The target was 2-isopropylmalate synthase from Nocardiaceae.

Target sequence: MNSLASTYATDPFHARFGCALPRTMRDEISGQHMSWAAFVDRFSPTTGPLRLGSWSGTGATGGKMSFDATFGIGDTIVACAATTYGPIEALTSMLHDAGFRIEILSFHQQRIGDETATFVLAEHDGRREWSMSIEPDTTLSSIRAIVAGANLLHR

Starting minibinder sequence: NLVEKLEEFMEDYVLIVGPPSRGIKMVIDKEDFKHKYGLSEKDLKELEKVFKENEDKFKEIAKKQVKKIFPDADTENLEVKLE

Folding the sequences together gives this model.
């Protein structure tokens, strides 16, 4: 019988991948026996006021990049653009302009096979939520984790 | 061989705490490292020594990882912590 701390043996992420969640995220679900589906619904919801459509970025002079995205907000599609140093800053700027202000307090990323798992702790109006995404593309993994966080904080 | 294992860990496992605007640190979670490589408590004590002895190397690795995610982050005074 393996008697390691319950934080490694009982959480669905470790059960599925043999990898660890961020410590405070593990603490939130400690003692709960979640299915994988329940875990995903909790931290990476597919529903909410904000849906990512497209995402692209191109290089620009001076070390900045030009980013373009589309989002579904209610029944409309909103096109956003930002010129900044990276995709995470671009996304948070676009979300702020669209009314989905958040601040990233922690950013955790780990490779699992040929995919990247991203976990984000974000804050809005005194509320904090962990969110996550797993994608083959590291940038998309980051983008989707942050969108999930925005949805959790604004719904 | 702890140096080599920690280099490998830092390449595939990134934990950044704090918003870039208020200062950031990179955290190496000792329990996660121990678990990944099946290490003993004695190995963890040795890890602390190895980390201190090779601090400049691990700080440069950490700066590289932070810049991948937050390209505009100020990494000159980046804190790197074993926690």

All structures and binding outcomes described here were predicted by computation, and none has been measured.

The first candidate changed D to T at position 29 of the binder and, if tested, was expected to come out behind the starting design. D29, on the second strand, had formed a salt bridge with target R23, whereas threonine found no lasting partner. Losing that charge pair was the likely cost, and the aspartate stayed.

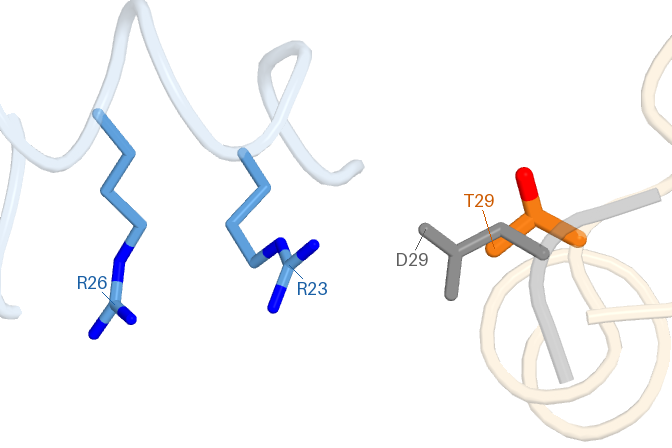
D to T at binder position 29, with the old side chain in gray, the new one in orange, and target R23 and R26 in blue. Dashes in these pictures mark polar contacts in a single prediction; the text follows the consensus of the predictions, so the two can differ.

D to K at position 12 and P to I at position 71, when placed in the starting design, shifted predicted binding very unfavorably. Binder D12 had rested against target R111 with a hydrogen bond between their backbones, and binder P71 had lain against target Y85. The candidate could not be placed reliably on the target. Repulsion between lysine and R111 or a loop loosened by losing proline might have been responsible, and both changes were dropped.

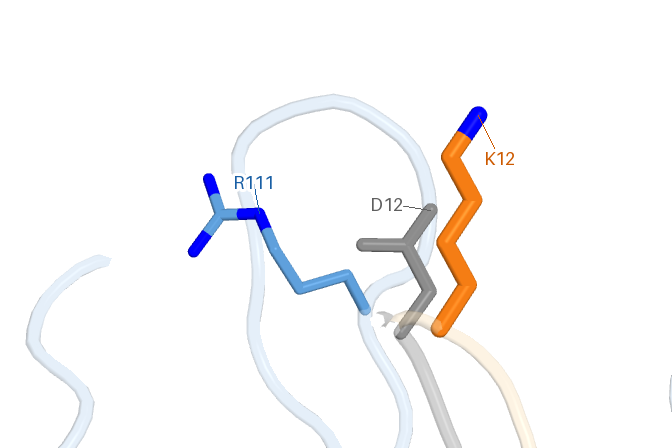
D to K at binder position 12, beside target R111.

For predicted binding, Y to H at position 13 together with D to S at position 72 was beneficial. Binder D72 had sat close to the like charge of target E89, while serine hydrogen bonded to E89 through both side chain and backbone, plausibly turning a repulsion into an attraction. Histidine kept the tyrosine's contact with target Q110 but not with H108. Binder P71 also settled against E89, and binder I16 gained a backbone hydrogen bond to target S106. Neither change was isolated, and both went forward as the best design so far.

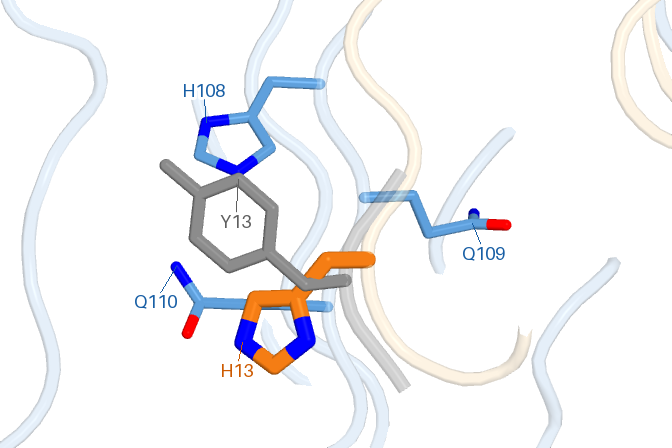
Y to H at binder position 13, with target H108, Q109 and Q110.

Against the target, I to V at position 16 with D to H at position 32 made for a worse predicted binder. Valine preserved the backbone pairing with target F107 but lost the bond to S106. Binder D32, then in a salt bridge with target R26, became a histidine leaning on target A20, and binder P71 came away from target E89. Either change could have done the harm, and neither was kept.

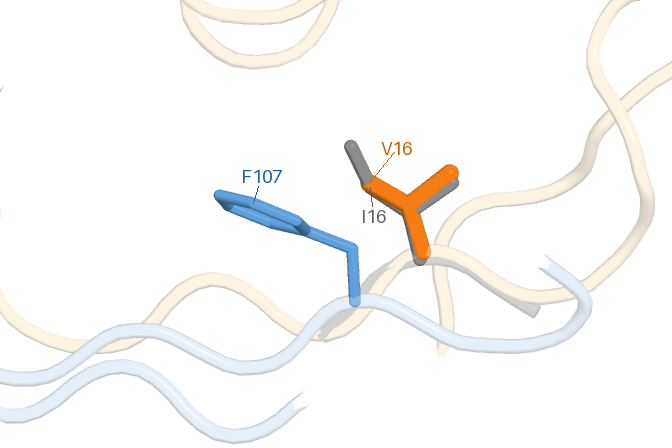
I to V at binder position 16, beside target F107.

Relative to the best design so far, R to L at position 22 with D to Q at position 29 made the modelled interaction neither stronger nor weaker. Their respective salt bridges to target E103 and R23 disappeared, but glutamine hydrogen bonded to the R23 backbone and binder F70 gained contact with target I88. Those gains may have compensated, whereas threonine at 29 had offered no substitute. The pair was not adopted.

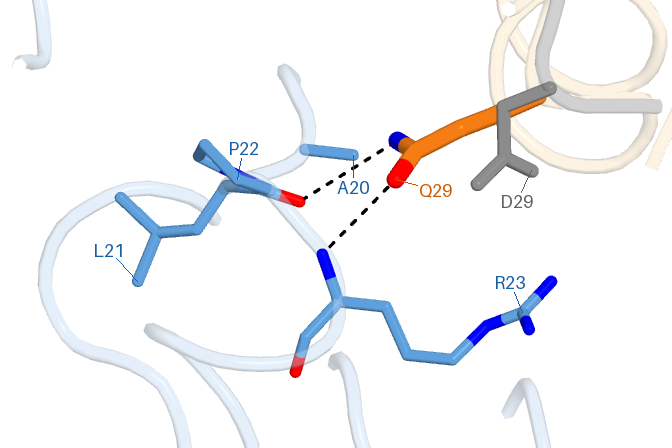
D to Q at binder position 29, with target A20, L21, P22 and R23.

Computed binding strength for V to K at position 17 with E to W at position 83 seemed level with the best design so far. Lysine, like valine, only grazed target L105 and S106. Tryptophan, at the end of the binder chain, turned a marginal contact with target R23 into packing and a backbone hydrogen bond. This brought no evident benefit, and the design stayed as it was.

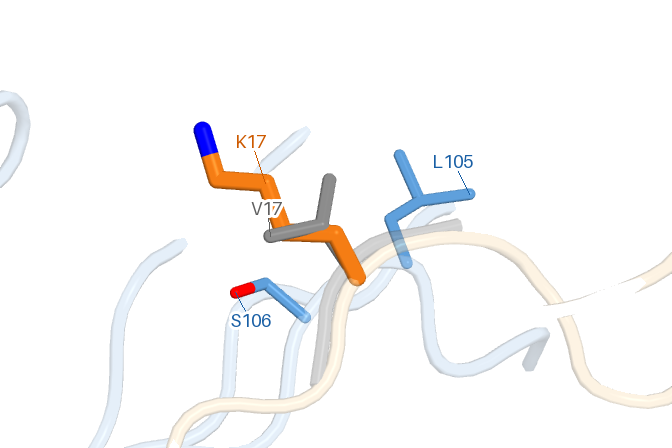
V to K at binder position 17, near target L105 and S106.

A candidate with I to V at position 16 and K to E at position 34 was expected, if tested, to fall far behind the best design so far. Valine again lost the bond to target S106, and neither residue at 34 held on to the target. Binder E31 gained a salt bridge with target R26, while binder S21 lost its hydrogen bond to target E103. Two rejected candidates now shared V16, which cast suspicion on it, but the contacts did not explain so large a drop.

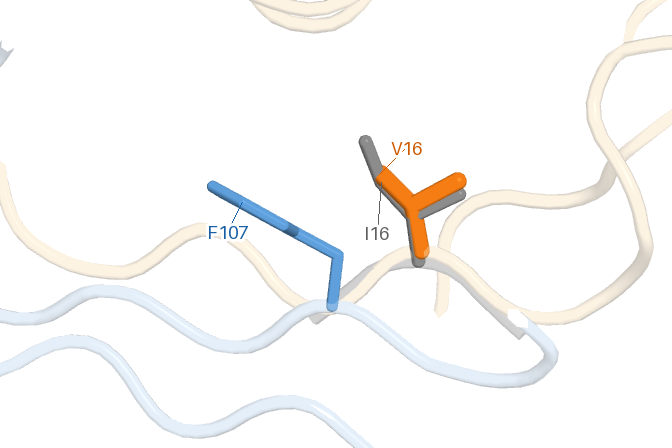
I to V at binder position 16, shown with target F107.

H to Q at position 35, when placed in the best design so far, left predicted binding about where it was. From the binder's second helix, glutamine hydrogen bonded to target H14 as histidine had done. Its amide apparently stood in for a polar ring nitrogen, and the histidine was retained.

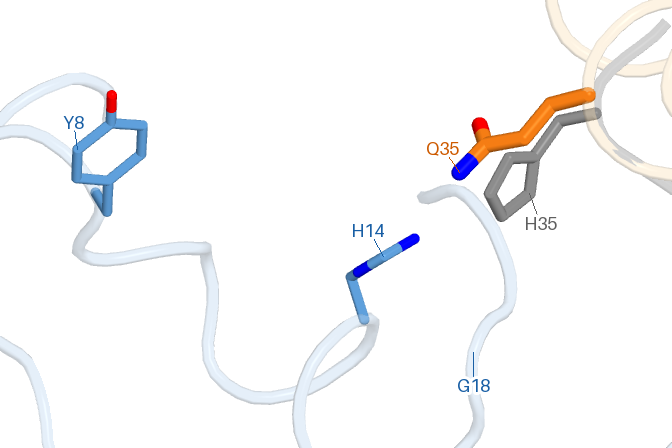
H to Q at binder position 35, with target Y8, H14 and G18.

For modelled binding, H to L at position 13 with S to K at position 72 was strongly detrimental. Leucine still touched target Q110. Lysine exchanged serine's hydrogen bonds for a salt bridge with target E89 and lay along Y85 and E89. Although binder D32 gained contact with target A20, binder D12 lost its packing against target R111, and binder S21 and R22 both let go of target E103. The longer side chain may have displaced the binder despite its complementary charge, and the pair was discarded.

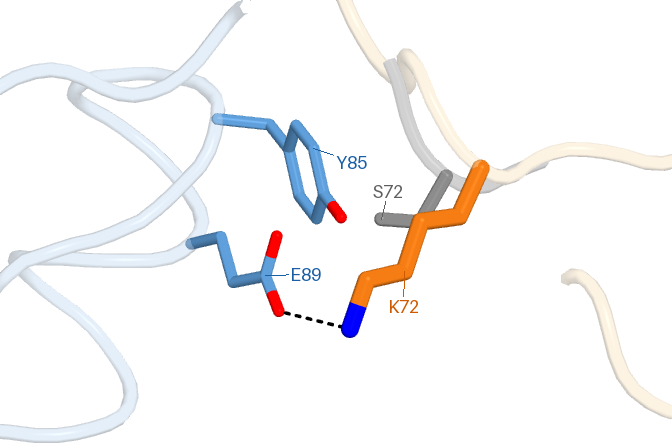
S to K at binder position 72, with target Y85 and E89.

Against the target, H to T at position 35 made for an essentially unchanged binder in the prediction. The shorter threonine lost the hydrogen bond to target H14 and only brushed target G18, suggesting that the bond had been worth little. The change was not carried forward.

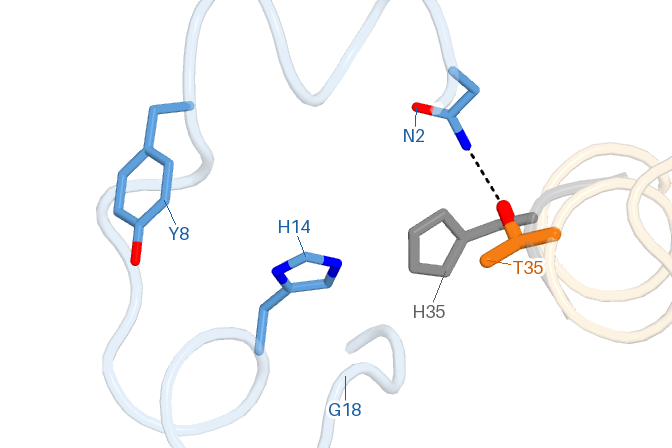
H to T at binder position 35, with target N2, Y8, H14 and G18.

Relative to the best design so far, H to T at position 13 with S to W at position 72 made the predicted interaction much weaker. Threonine maintained contact with target Q110, while tryptophan lay against target I88 and E89 without serine's hydrogen bonds. Binder D32 again reached target A20, but binder D12, S21 and P71 lost contacts with target R111, E103 and E89, respectively. As with lysine, bulk at 72 looked the likelier problem, and neither change stayed.

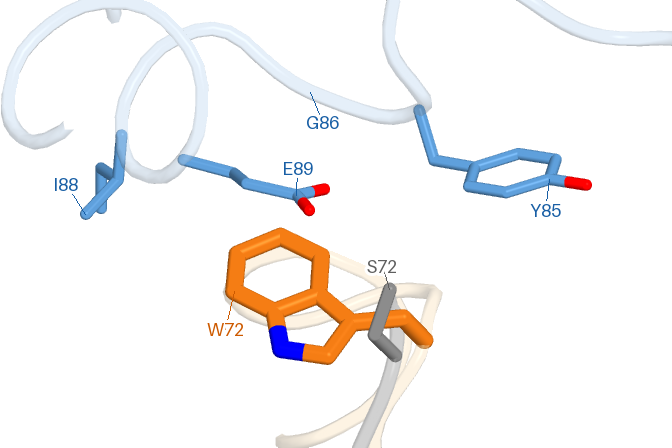
S to W at binder position 72, with target Y85, G86, I88 and E89.

Predicted binding strength for H to S at position 13 with S to R at position 21 seemed on a par with the best design so far. Serine at 13 still met target Q110, while arginine gave up the hydrogen bond to target E103. Binder F70 gained packing with target I88, and binder D12 lost it with target R111. Though not adopted, this candidate suggested that position 13 was tolerant, strengthening the case against lysine and tryptophan at 72.

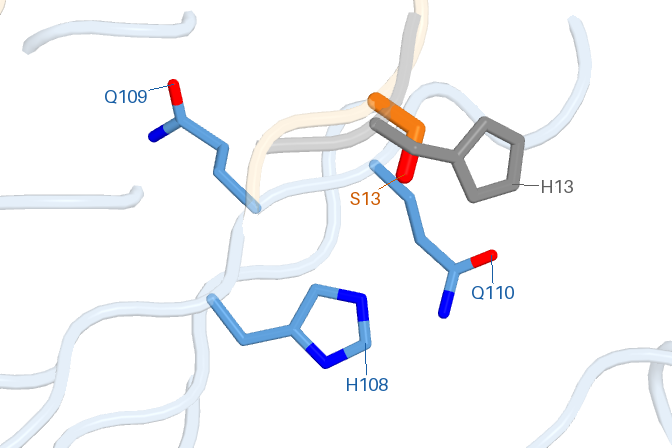
H to S at binder position 13, with target H108, Q109 and Q110.

If tested, F to K at position 70 was expected to come out far behind the best design so far. The phenylalanine had nestled against target I104 and F107, whereas lysine scarcely reached target E89. Binder I16 also lost its bond to target S106, and binder P19 and S21 parted from target E103. This lone change argued that the hydrophobic patch needed a nonpolar partner, which may also have steadied the neighboring contacts. F70 was kept.

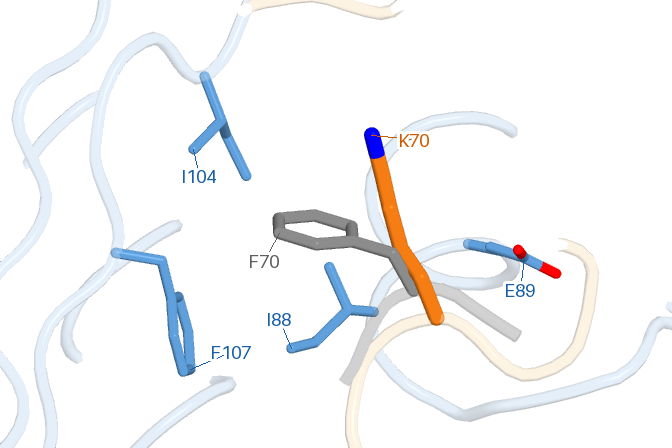
F to K at binder position 70, with target I88, E89, I104 and F107.

D to N at position 12 and L to D at position 15, when placed in the best design so far, shifted computed binding favorably. Asparagine kept both the backbone hydrogen bond and the packing with target R111. Leucine had rested on target H108, but aspartate only skimmed F107 and H108, and binder I16 lost its bond to target S106. The contacts did not account for the gain, though they suggested that the S106 bond was dispensable. Both changes entered the new best design so far.

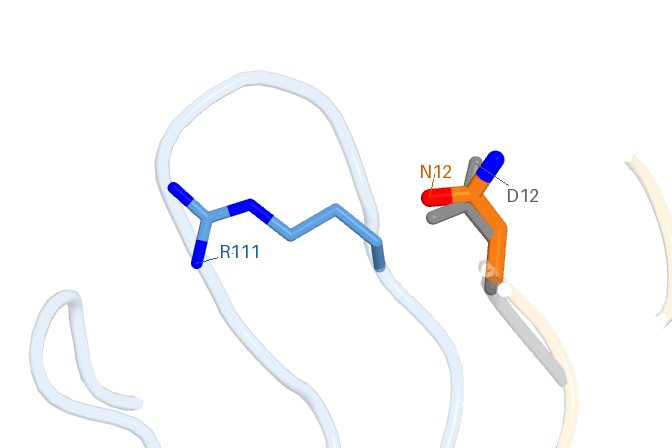
D to N at binder position 12, beside target R111.

For predicted binding, D to E at position 32 with H to S at position 35 was neutral. By then both binder residues engaged target Y8, D32 through a hydrogen bond and H35 through packing. Glutamate moved to target A20 and serine made no persistent contact, so this face of the second helix appeared to contribute little that was specific. The pair was set aside.

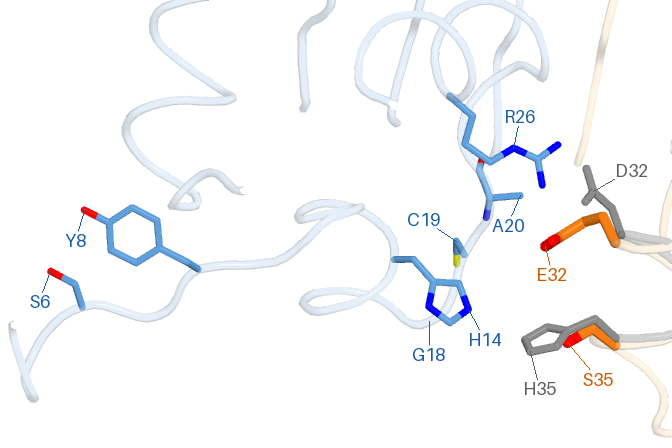
D to E at binder position 32 and H to S at 35, with target residues including Y8, H14, A20 and R26.

Against the target, D to N at position 15 with I to T at position 69 made for a binder of about the same predicted strength. Asparagine restored closer contact with target H108, and threonine, on the binder's third helix, sat against target F107 as isoleucine had. Its similarly branched side chain may have been enough there. Neither change was taken up.

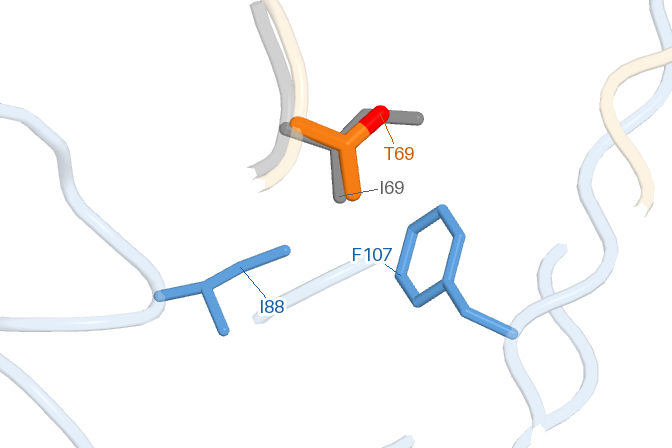
I to T at binder position 69, with target I88 and F107.

Relative to the best design so far, E to K at position 79 made the computed interaction neither stronger nor weaker. This position on the binder's third strand had no stable contact with the target before or after, which probably explained why reversing its charge mattered so little. The glutamate remained.

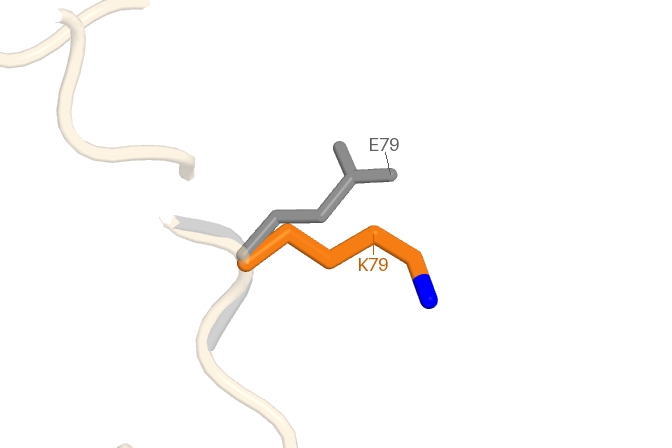
E to K at binder position 79, with no target residue near enough to be drawn.

Modelled binding strength for V to S at position 14 with F to R at position 70 seemed far lower than for the best design so far. Serine retained the backbone pairing with target Q109, but arginine lost the ring's packing against target I104 and F107, only glancing off E89 and I104. Binder P71 slid from target E89 to G86, and binder S21 lost its bond to target E103. The earlier lysine result pointed to position 70, although serine might also have weakened the strand. Both changes were rejected.

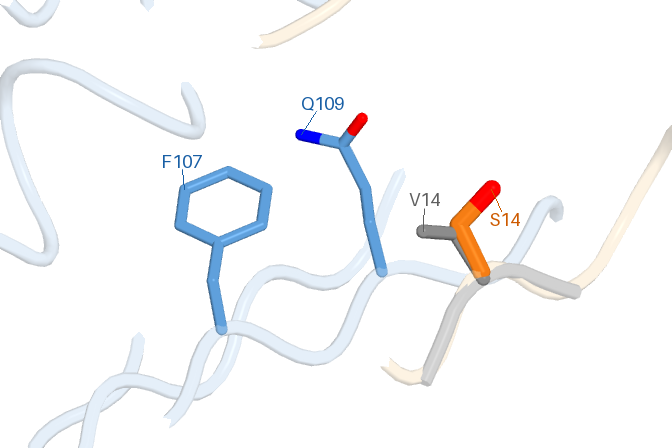
V to S at binder position 14, with target F107 and Q109.

If tested, P to G at position 20 was expected to come out ahead of the best design so far. The proline had only grazed target I104, and glycine made no regular contact itself. Its binder neighbor P19, however, moved from target E103 and L105 onto I104, while binder S21 released E103. A more flexible loop probably let P19 settle on the hydrophobic patch, and the change was kept.

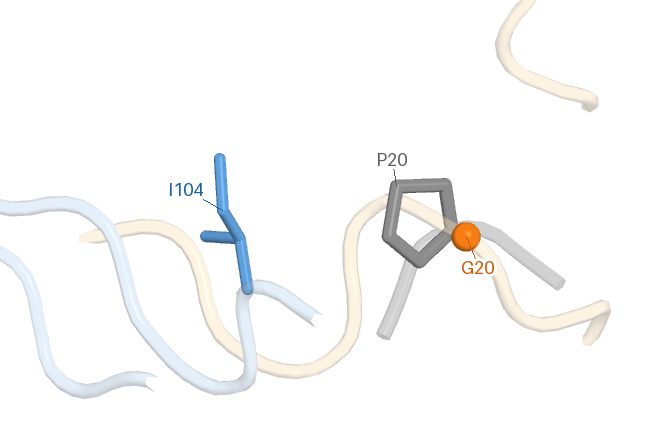
P to G at binder position 20, near target I104.

That candidate was the best overall, with a confidently modelled interface and far better predicted binding than the start. It carried D to N at position 12, Y to H at 13, L to D at 15, P to G at 20 and D to S at 72.

Final sequence: NLVEKLEEFMENHVDIVGPGSRGIKMVIDKEDFKHKYGLSEKDLKELEKVFKENEDKFKEIAKKQVKKIFPSADTENLEVKLE

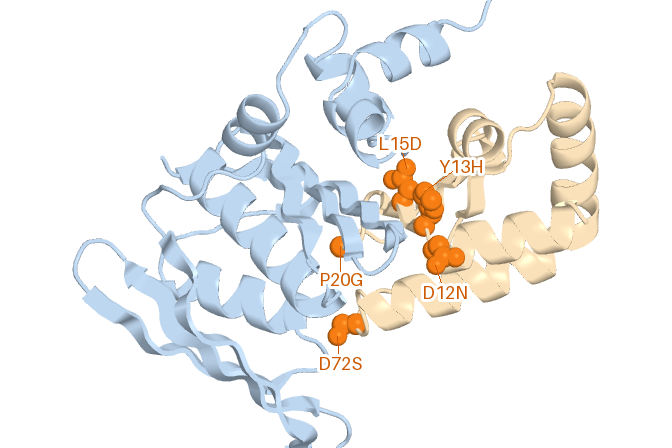
The whole final complex, with the target in pale blue, the binder in pale orange and the side chains that differ from the start as orange spheres.

Taken together, the predictions favored a binder that paired along the target's strand, with backbone hydrogen bonds from binder N12, V14, I16 and G18 to target R111, Q109, F107 and L105, respectively. Along that binder stretch, asparagine at 12 and aspartate at 15 were favored as a pair, and positions 13 and 17 looked tolerant. Valine at 14 and isoleucine at 16 remained the safer choices, and glycine at 20 was preferred, with P19 lying on target I104.

Beside the strand, the models favored an aromatic side chain at binder position 70 to cover target I88, I104 and F107, flanked by binder I69 on F107 and binder P71 on target Y85. They also favored a small, uncharged hydrogen bond donor at 72 facing target E89, and a residue at 29 able to engage target R23, such as aspartate. Binder positions 35 and 79 mattered little. The things to avoid were positive charge at 70, threonine at 29 and, on the less certain evidence of paired changes, an acidic or bulky residue at 72, valine at 16, and lysine at 12 combined with isoleucine at 71.